Q: What is the target?

A: It is a universal stress protein, or possibly one domain of it, from a Candidatus Bathyarchaeota archaeon.

Q: The target sequence is: MKHHLKKILVGVDGSEYAEKALKQAIEIAQKFSAKVTVVNVYHVPTGQDVSQKILDKAKAILEKASVKFNLVSVLNPNTPKVITDMAEDEKFDLIVVGSRGIGAIHAYLIGSVCNKICYDSPVSVLIVK
The starting antibody Fv is: VH: QVQLQQPGADLVRPGVSVKLSCKASGYKLSFYLMNWVKQRPGQGLEWIGMIVPDSGITRLSQKFKDKATLTVDKSSSTAYMQLSSPTSEDSAVYYCARGLGSDEPLEYWGQGTLVTVSA VL: DIVLTQSPASLTVSLGQRATISCRASKSVNSGWGDRMEWYQQKPGQPPKLLIYRASNLASGIPARFSGSGSRTDFTLTINPVEADDVATYYCQQNHNHLLTFGGGTKLEIK

This is the structural model for those sequences.
């Protein structure tokens, strides 16, 4: 019995953790015929080009998978708030994130962004390790 | 339904600062950038600046750095632009327009506020 | 700041003809996602209306007789065929690291 999962939100930051999360979200999307929206949140205006490069990598993965997708770049200092607000406002069914972000060195600890998303999320959150 | 509501007109005395409003509805103001654009009668569009509503981070064009101040009241979903020391050169229509990050086509525009600075 | 120079400043064409409007940037407007050039139509008393985004993508609800082309520093808006409803002023706009600039505008009129 399959749950109605139509809209999946994936947070990416250019890390290998975010890439694993994206690949898992794609597998889920294929099973439910869902659309994948990939968001990158950057914190200062001069981060625009880096954000585009992060999303270009996600685009390459998504195009090979033949899933419906959208790519969103957002300038805001509060990554968890953007993701949780976006999920509520645009009625996503699932948030998918990696357990840690770029530059992480502690495999056993959930990153602060991921933890805050889980605490504040209005919808189910899948953390991919 | 995304809407940006601006008052139609504002009559302003010279030198008295004025604060223009743009009330957002149909979306969460916190993660969509707000842009402000000036247009003098019969003239072209001039970008004033943008604000990140959640944090108050701004960018202003060089021309407006000493003229305009951008703010947001998140509780009322309203963005503001304040004009300091208005002169007749500040008489114009002022638009707010919504963008989103680095993919900002300005798709949603307010109807504009006609500011008239009385001589 | 990136300066956008539109030409011509004014253009008069007959109904059914092709109108071509040029926008030149002082620096490349290319980013990771391609060229950041938007085109807007503005009629008197109205706010601007998005026509073309990222140089060549037609905005929702815009007729296919509008098209955009170009790359890096040289961009073109084409209206073919021109109809009476197209009488307006047209603006190009770029976004580099959230320092937006507009072109000076091109007024289109019908003979």
């Amino acid at each position: 019995m399959k749950h109605h999962l139509k809209k999946i939100l994936v947070g990416v930051d250019g890390s290998e953790y975010a890439e694993k999360a994206l690949k898992q979200a794609i597998e889920i999307a294929q099973k439910f015929s869902a659309k994948v929206t990939v968001v990158n949140v950057y914190h200062v205006p001069t981060g625009q080009d880096v954000s585009q490069k992060i999303l270009d990598k996600a685009k390459a993965i998504l195009e090979k998978a033949s899933v419906k997708f959208n790519l969103v770049s957002v300038l805001n200092p509060n990554t968890p708030k953007v993701i949780t607000d976006m999920a509520e406002d645009e009625k996503f069914d699932l948030i998918v994130v990696g357990s840690r972000g770029i530059g992480a060195i502690h495999a056993y600890l959930i990153g602060s962004v991921c933890n805050k998303i889980c605490y504040d999320s209005p919808v189910s959150v899948l953390i991919v390790k | 339904q995304v809407q940006l509501q601006q008052p139609g007109a504002d009559l302003v005395r010279p030198g008295v600062s004025v604060k223009l409003s743009c009330k957002a509805s149909g979306y969460k103001l916190s993660f969509y950038l707000m842009n402000w654009v000036k247009q003098r009668p019969g003239q072209g569009l001039e970008w004033i600046g943008m604000i990140v509503p959640d944090s108050g981070i701004t960018r202003l064009s060089q021309k407006f750095k000493d003229k305009a101040t951008l703010t947001v009241d998140k509780s009322s979903s309203t963005a503001y632009m304040q004009l300091s020391s208005p002169t007749s050169e500040d008489s114009a229509v002022y638009y707010c327009a919504r963008g989103l990050g680095s993919d900002e086509p300005l798709e949603y525009w307010g109807q504009g506020t006609l500011v008239t600075v009385s001589a | 700041d990136i300066v956008l120079t539109q030409s011509p400043a004014s253009l008069t064409v007959s109904l059914g003809q092709r109108a071509t409007i040029s926008c030149r940037a002082s620096k490349s407007v290319n980013s990771g996602w391609g060229d950041r050039m938007e085109w807007y139509q503005q009629k008197p008393g109205q706010p601007p209306k998005l026509l073309i985004y990222r140089a060549s993508n037609l905005a929702s609800g815009i007729p296919a007789r509008f098209s955009g082309s170009g790359s890096r520093t040289d961009f073109t808006l084409t209206i073919n065929p021109v109809e009476a409803d197209d009488v307006a002023t047209y603006y190009c706009q770029q976004n580099h690291n959230h320092l937006l600039t507009f072109g000076g505008g091109t007024k289109l009129e019908i003979k």
Where is the site?

A: It covers the target's strand from N70 to L75, the following loop, and nearby residues including Y42, P45, Q48, Q52, K81 and E90. Numbering runs sequentially along each chain, without an antibody scheme. All structures and changes in binding here are computationally predicted, not measured. Each candidate is compared with the template, the best design so far.

Q: What does heavy-chain S102V do? This CDR-H3 serine lies against target Q48 and hydrogen-bonds to target S73.

A: It ranks worse, and the candidate cannot be placed reliably on the target. Valine has no hydroxyl and adds a branch, so lost hydrogen bonding or crowding may be responsible.

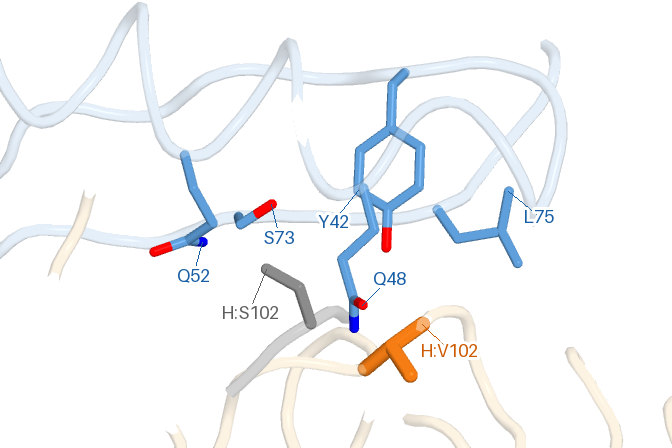
Heavy-chain S102V, with the old side chain in gray, the new one in orange, and target Y42, Q48, Q52, S73 and L75 in blue. Here and below, any dashes link polar atoms that lie close in one sampled model; the text goes by what most predictions agree on, which may be fewer bonds.

Q: In CDR-L3, light-chain N95 hydrogen-bonds to target Q48. How does N95T fare?

A: The calculation disfavors it, and the binding geometry is uncertain. Threonine is still polar, but its shorter reach may not replace the asparagine amide.

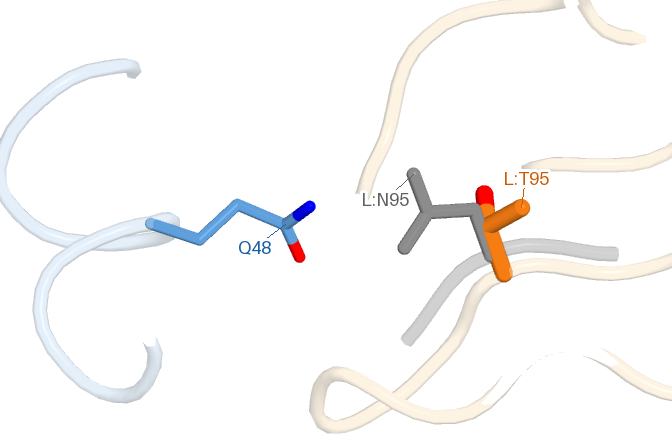
Light-chain N95T, laid onto the template's pose, with target Q48.

Q: Heavy-chain D54, in CDR-H2, rests against target K81 and forms a salt bridge with it. What about D54E?

A: It scores below the template, with no dependable model of the complex. The charge is unchanged, so the extra length of glutamate is the likelier problem.

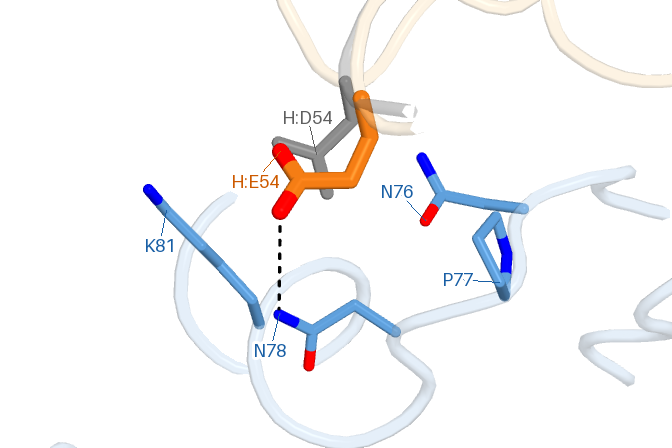
Heavy-chain D54E with target N76, P77, N78 and K81.

Q: Light-chain W33, in CDR-L1, lies across target Q52, L55 and L71. What happens with W33H?

A: It is predicted to be harmless, with no clear gain, so the template stays. Histidine keeps the Q52 contact, trades the leucines for target K53 and D56, and hydrogen-bonds to D56. Heavy-chain D54 also gains a hydrogen bond to target N76. These polar contacts may offset the lost hydrophobic ones.

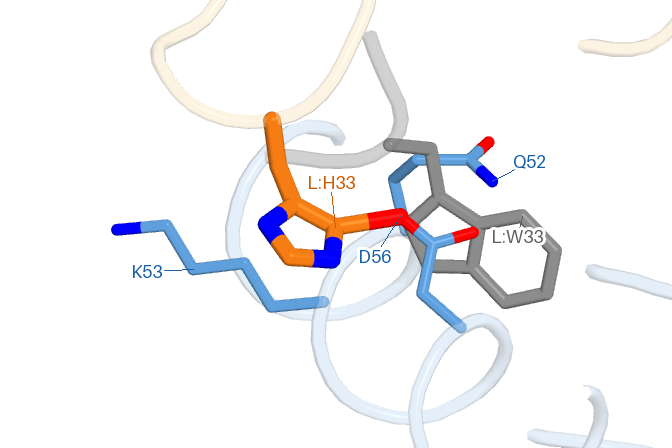
Light-chain W33H with target Q52, K53 and D56, the old binder laid onto the new pose.

Q: Heavy-chain S55, in CDR-H2, sits against target P77. How does S55D compare?

A: It ranks lower and yields no trustworthy pose. Proline offers a carboxylate no partner, so a larger, charged side chain probably fits poorly there.

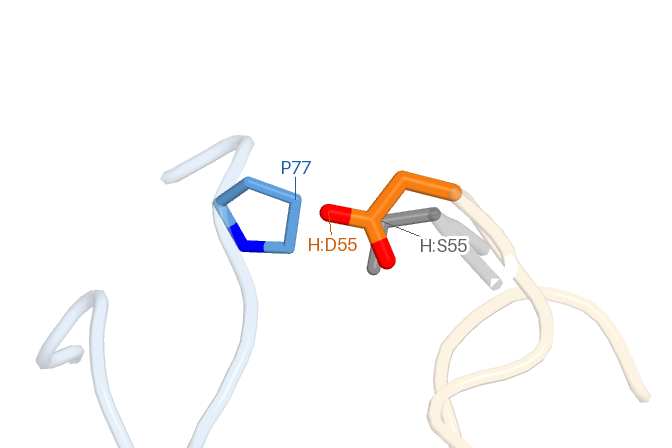
Heavy-chain S55D with target P77.

Q: And light-chain W33E, again replacing the ring that meets target Q52, L55 and L71?

A: That substitution is predicted to be harmful, and its placement is unresolved. Unlike histidine, glutamate keeps no ring, and its charge would plausibly suit neither the leucines nor the nearby target D56.

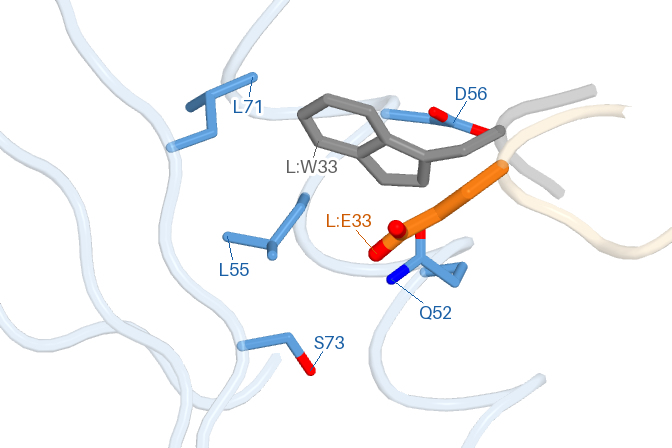
Light-chain W33E, laid onto the template's pose, with target Q52, L55, D56, L71 and S73.

Q: Heavy-chain L100, in CDR-H3, only grazes target V72 and S73. What does L100Y do?

A: The calculation favors it, and this candidate becomes the template. Tyrosine settles against target V72, M86 and E90, probably filling space that leucine leaves open. Nearby, heavy-chain S30 gains contact with target D85, and heavy-chain F31 exchanges target V82 for V74 and D89.

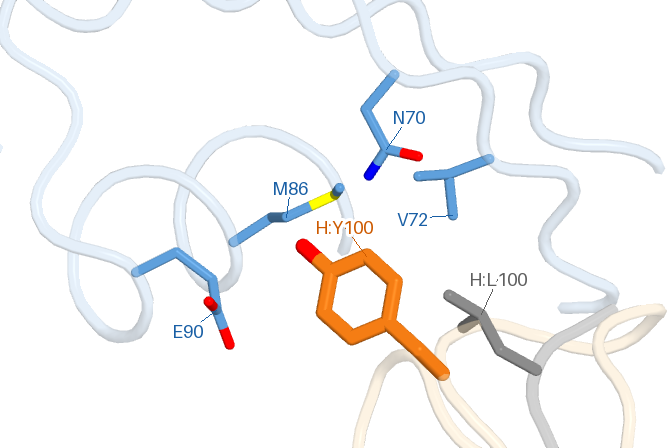
Heavy-chain L100Y with target N70, V72, M86 and E90, the old binder laid onto the new pose.

Q: Back at the serine beside target P77, how does heavy-chain S55F fare?

A: It ranks far worse, and no reliable pose emerges. Aromatic rings often stack well on proline, but with aspartate also disfavored, this position may simply lack room for much more than serine.

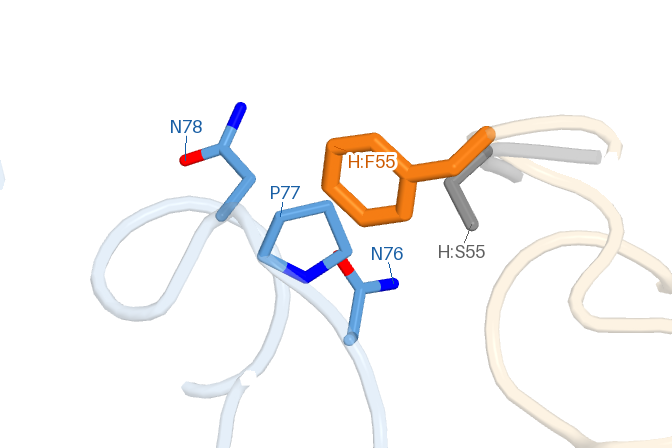
Heavy-chain S55F, laid onto the template's pose, with target N76, P77 and N78.

Q: Heavy-chain S30, in CDR-H1, touches and hydrogen-bonds to target D85, and has a backbone hydrogen bond with target N76. What about S30A?

A: It scores below the template. Alanine keeps the backbone bond and touches target V82 and D85, but the hydrogen bond to D85 goes, as does the contact between heavy-chain Y100 and target M86. The hydroxyl seems to be worth more than the added nonpolar contact.

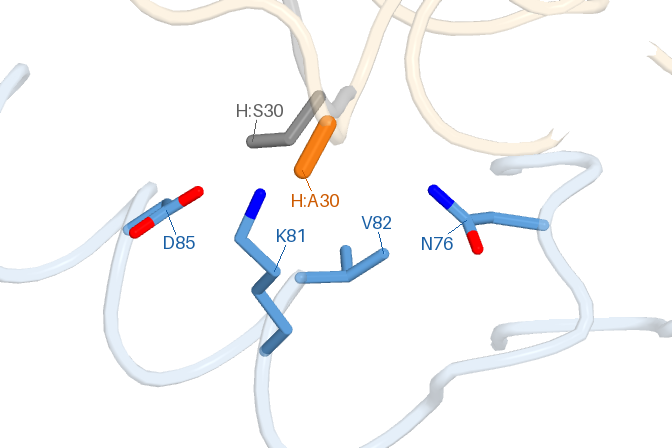
Heavy-chain S30A with target N76, K81, V82 and D85.

Q: Heavy-chain Y27, also in CDR-H1, just brushes target D89. What happens with Y27R?

A: It is predicted to be helpful and is carried forward with Y100. Arginine forms a salt bridge with target E90, and its long, positive side chain likely suits this acidic stretch of helix. Heavy-chain S30 and V52 also gain contact with target K81 and N76, respectively, and light-chain N97 with target T46.

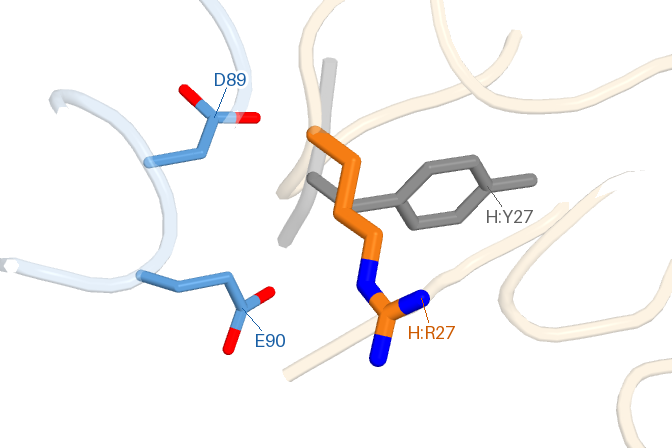
Heavy-chain Y27R with target D89 and E90.

Q: Light-chain H96, in CDR-L3, makes only glancing contact with target Q48 and D49. How does H96R compare?

A: It ranks about the same and is not kept. Arginine forms a salt bridge with D49, but light-chain N95 now bonds to Q48 through backbone instead of its earlier hydrogen bond, and heavy-chain V52 loses target N76. The gains and losses may cancel.

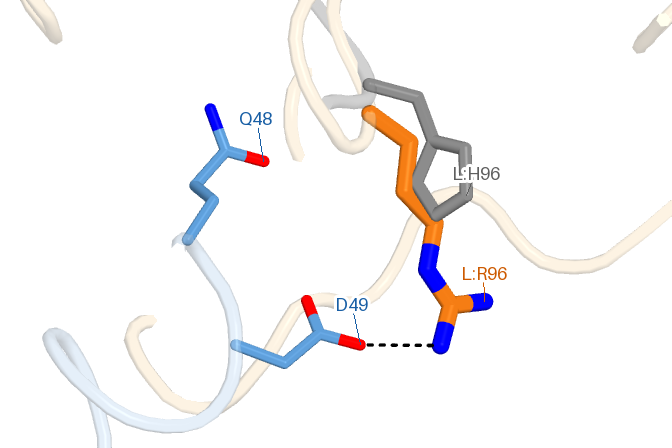
Light-chain H96R with target Q48 and D49.

Q: In the current template, heavy-chain D54 hydrogen-bonds to target N76 and leans on target K81. What does D54A do?

A: It is predicted to be neutral, and the template stands. Alanine hardly reaches N76, and heavy-chain S30, V52 and I57 lose their respective contacts with target K81, N76 and P77. The contacts do not explain why this costs nothing apparent. Together with D54E, on an earlier template, it suggests that added length matters more here than lost charge.

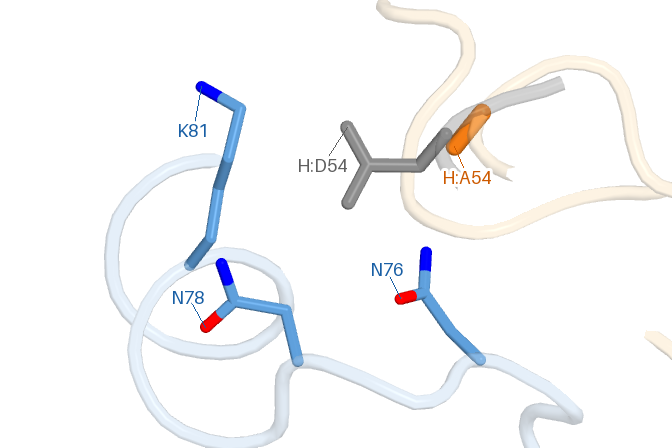
Heavy-chain D54A with target N76, N78 and K81.

Q: Heavy-chain Y32, in CDR-H1, hydrogen-bonds to target E90 in the starting design but has no consistent contact in this template. What about Y32R?

A: It ranks higher and joins R27 and Y100 in the template. Arginine forms a salt bridge with E90, heavy-chain Y100 gains a hydrogen bond to the same glutamate, and heavy-chain I57 reaches target L75. The bonding around E90 probably outweighs the costs: heavy-chain K28 and S30 lose contacts, and the heavy-chain framework residue K74 comes near the like-charged target K81.

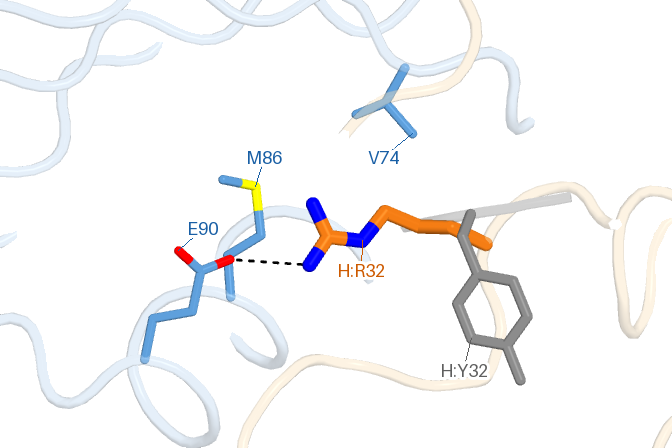
Heavy-chain Y32R with target V74, M86 and E90.

Q: Heavy-chain Y100 now lies against target V72 and E90 and hydrogen-bonds to E90. How does Y100N fare?

A: It is disfavored by the calculation. Asparagine only skims V72 and loses E90, and renewed contacts from heavy-chain K28 and S30 evidently do not compensate. Since leucine also ranks below tyrosine, the position seems to need the reach and broad surface of the ring.

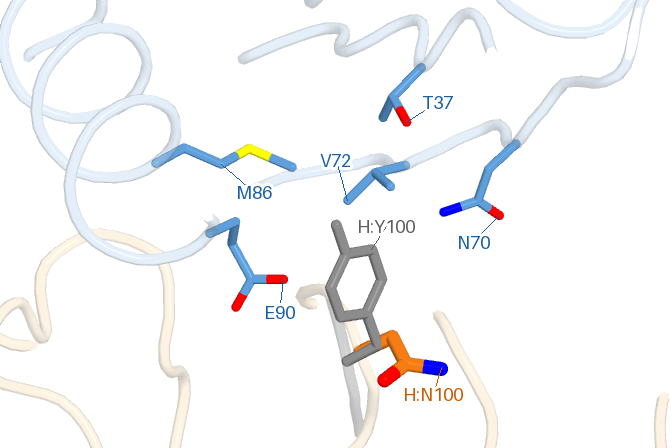
Heavy-chain Y100N with target T37, N70, V72, M86 and E90.

Q: Heavy-chain L29, in CDR-H1, has only a faint contact with target D89. What happens with L29F?

A: It scores level with the template and is not adopted. Phenylalanine makes no lasting contact with the target. Heavy-chain R27 gains a backbone hydrogen bond to D89 and heavy-chain K28 meets target D85 and E88, while light-chain N97 loses target T46. Position 29 probably shapes the loop more than it contributes directly.

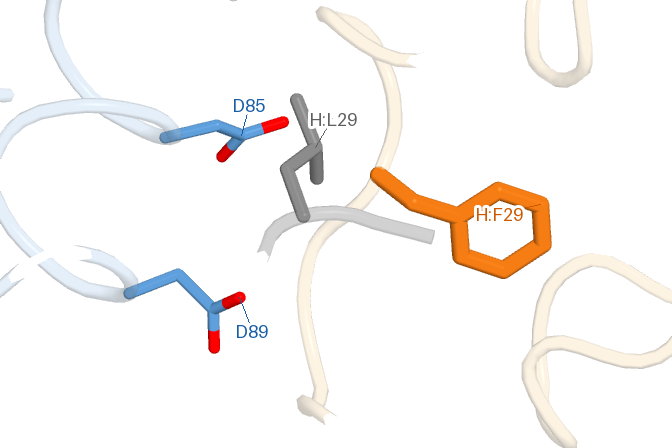
Heavy-chain L29F with target D85 and D89.

Q: Which design is best overall?

A: The one with heavy-chain Y27R+Y32R+L100Y. It ranks far better than the start, and its interface is predicted with confidence. Its sequence is: VH: QVQLQQPGADLVRPGVSVKLSCKASGRKLSFRLMNWVKQRPGQGLEWIGMIVPDSGITRLSQKFKDKATLTVDKSSSTAYMQLSSPTSEDSAVYYCARGYGSDEPLEYWGQGTLVTVSA VL: DIVLTQSPASLTVSLGQRATISCRASKSVNSGWGDRMEWYQQKPGQPPKLLIYRASNLASGIPARFSGSGSRTDFTLTINPVEADDVATYYCQQNHNHLLTFGGGTKLEIK

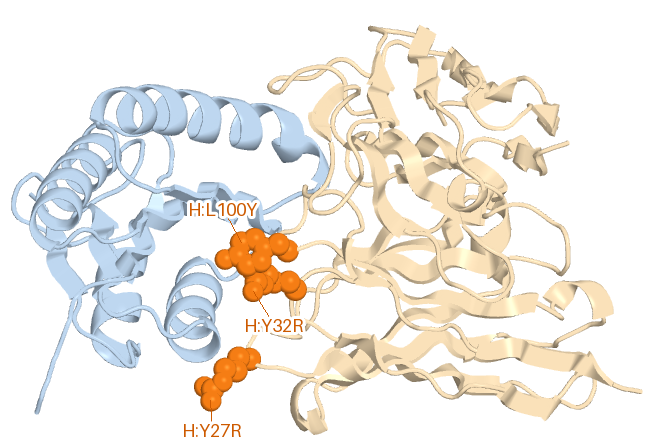
The final complex, with the target in pale blue, the binder in pale orange, and the side chains that differ from the start as orange spheres.

Q: What does this target want from a binder?

A: The predictions favor positive charge from CDR-H1 near target E90, and a tyrosine at heavy-chain 100 that covers target V72 and hydrogen-bonds to E90. Arginine is favored at both heavy-chain 27 and 32, although only R32 shows the salt bridge in the final model.

Around target Q48 and S73, they favor keeping the polar heavy-chain S102 and light-chain N95. Heavy-chain D103 also hydrogen-bonds there, while heavy-chain V52 and I57 and light-chain H98 cover target L75, but these positions are untested. Light-chain 33 accepts a tryptophan or histidine ring beside target Q52. Heavy-chain 30 does better with serine than alanine, and heavy-chain 55 appears to need a small side chain.

The calculation argues against bulk or negative charge beside target P77, a longer acid at heavy-chain 54, glutamate at light-chain 33, a short side chain at heavy-chain 100, and branched replacements for heavy-chain S102 or light-chain N95. A new salt bridge does not guarantee a predicted gain either, as the one to target D49 shows.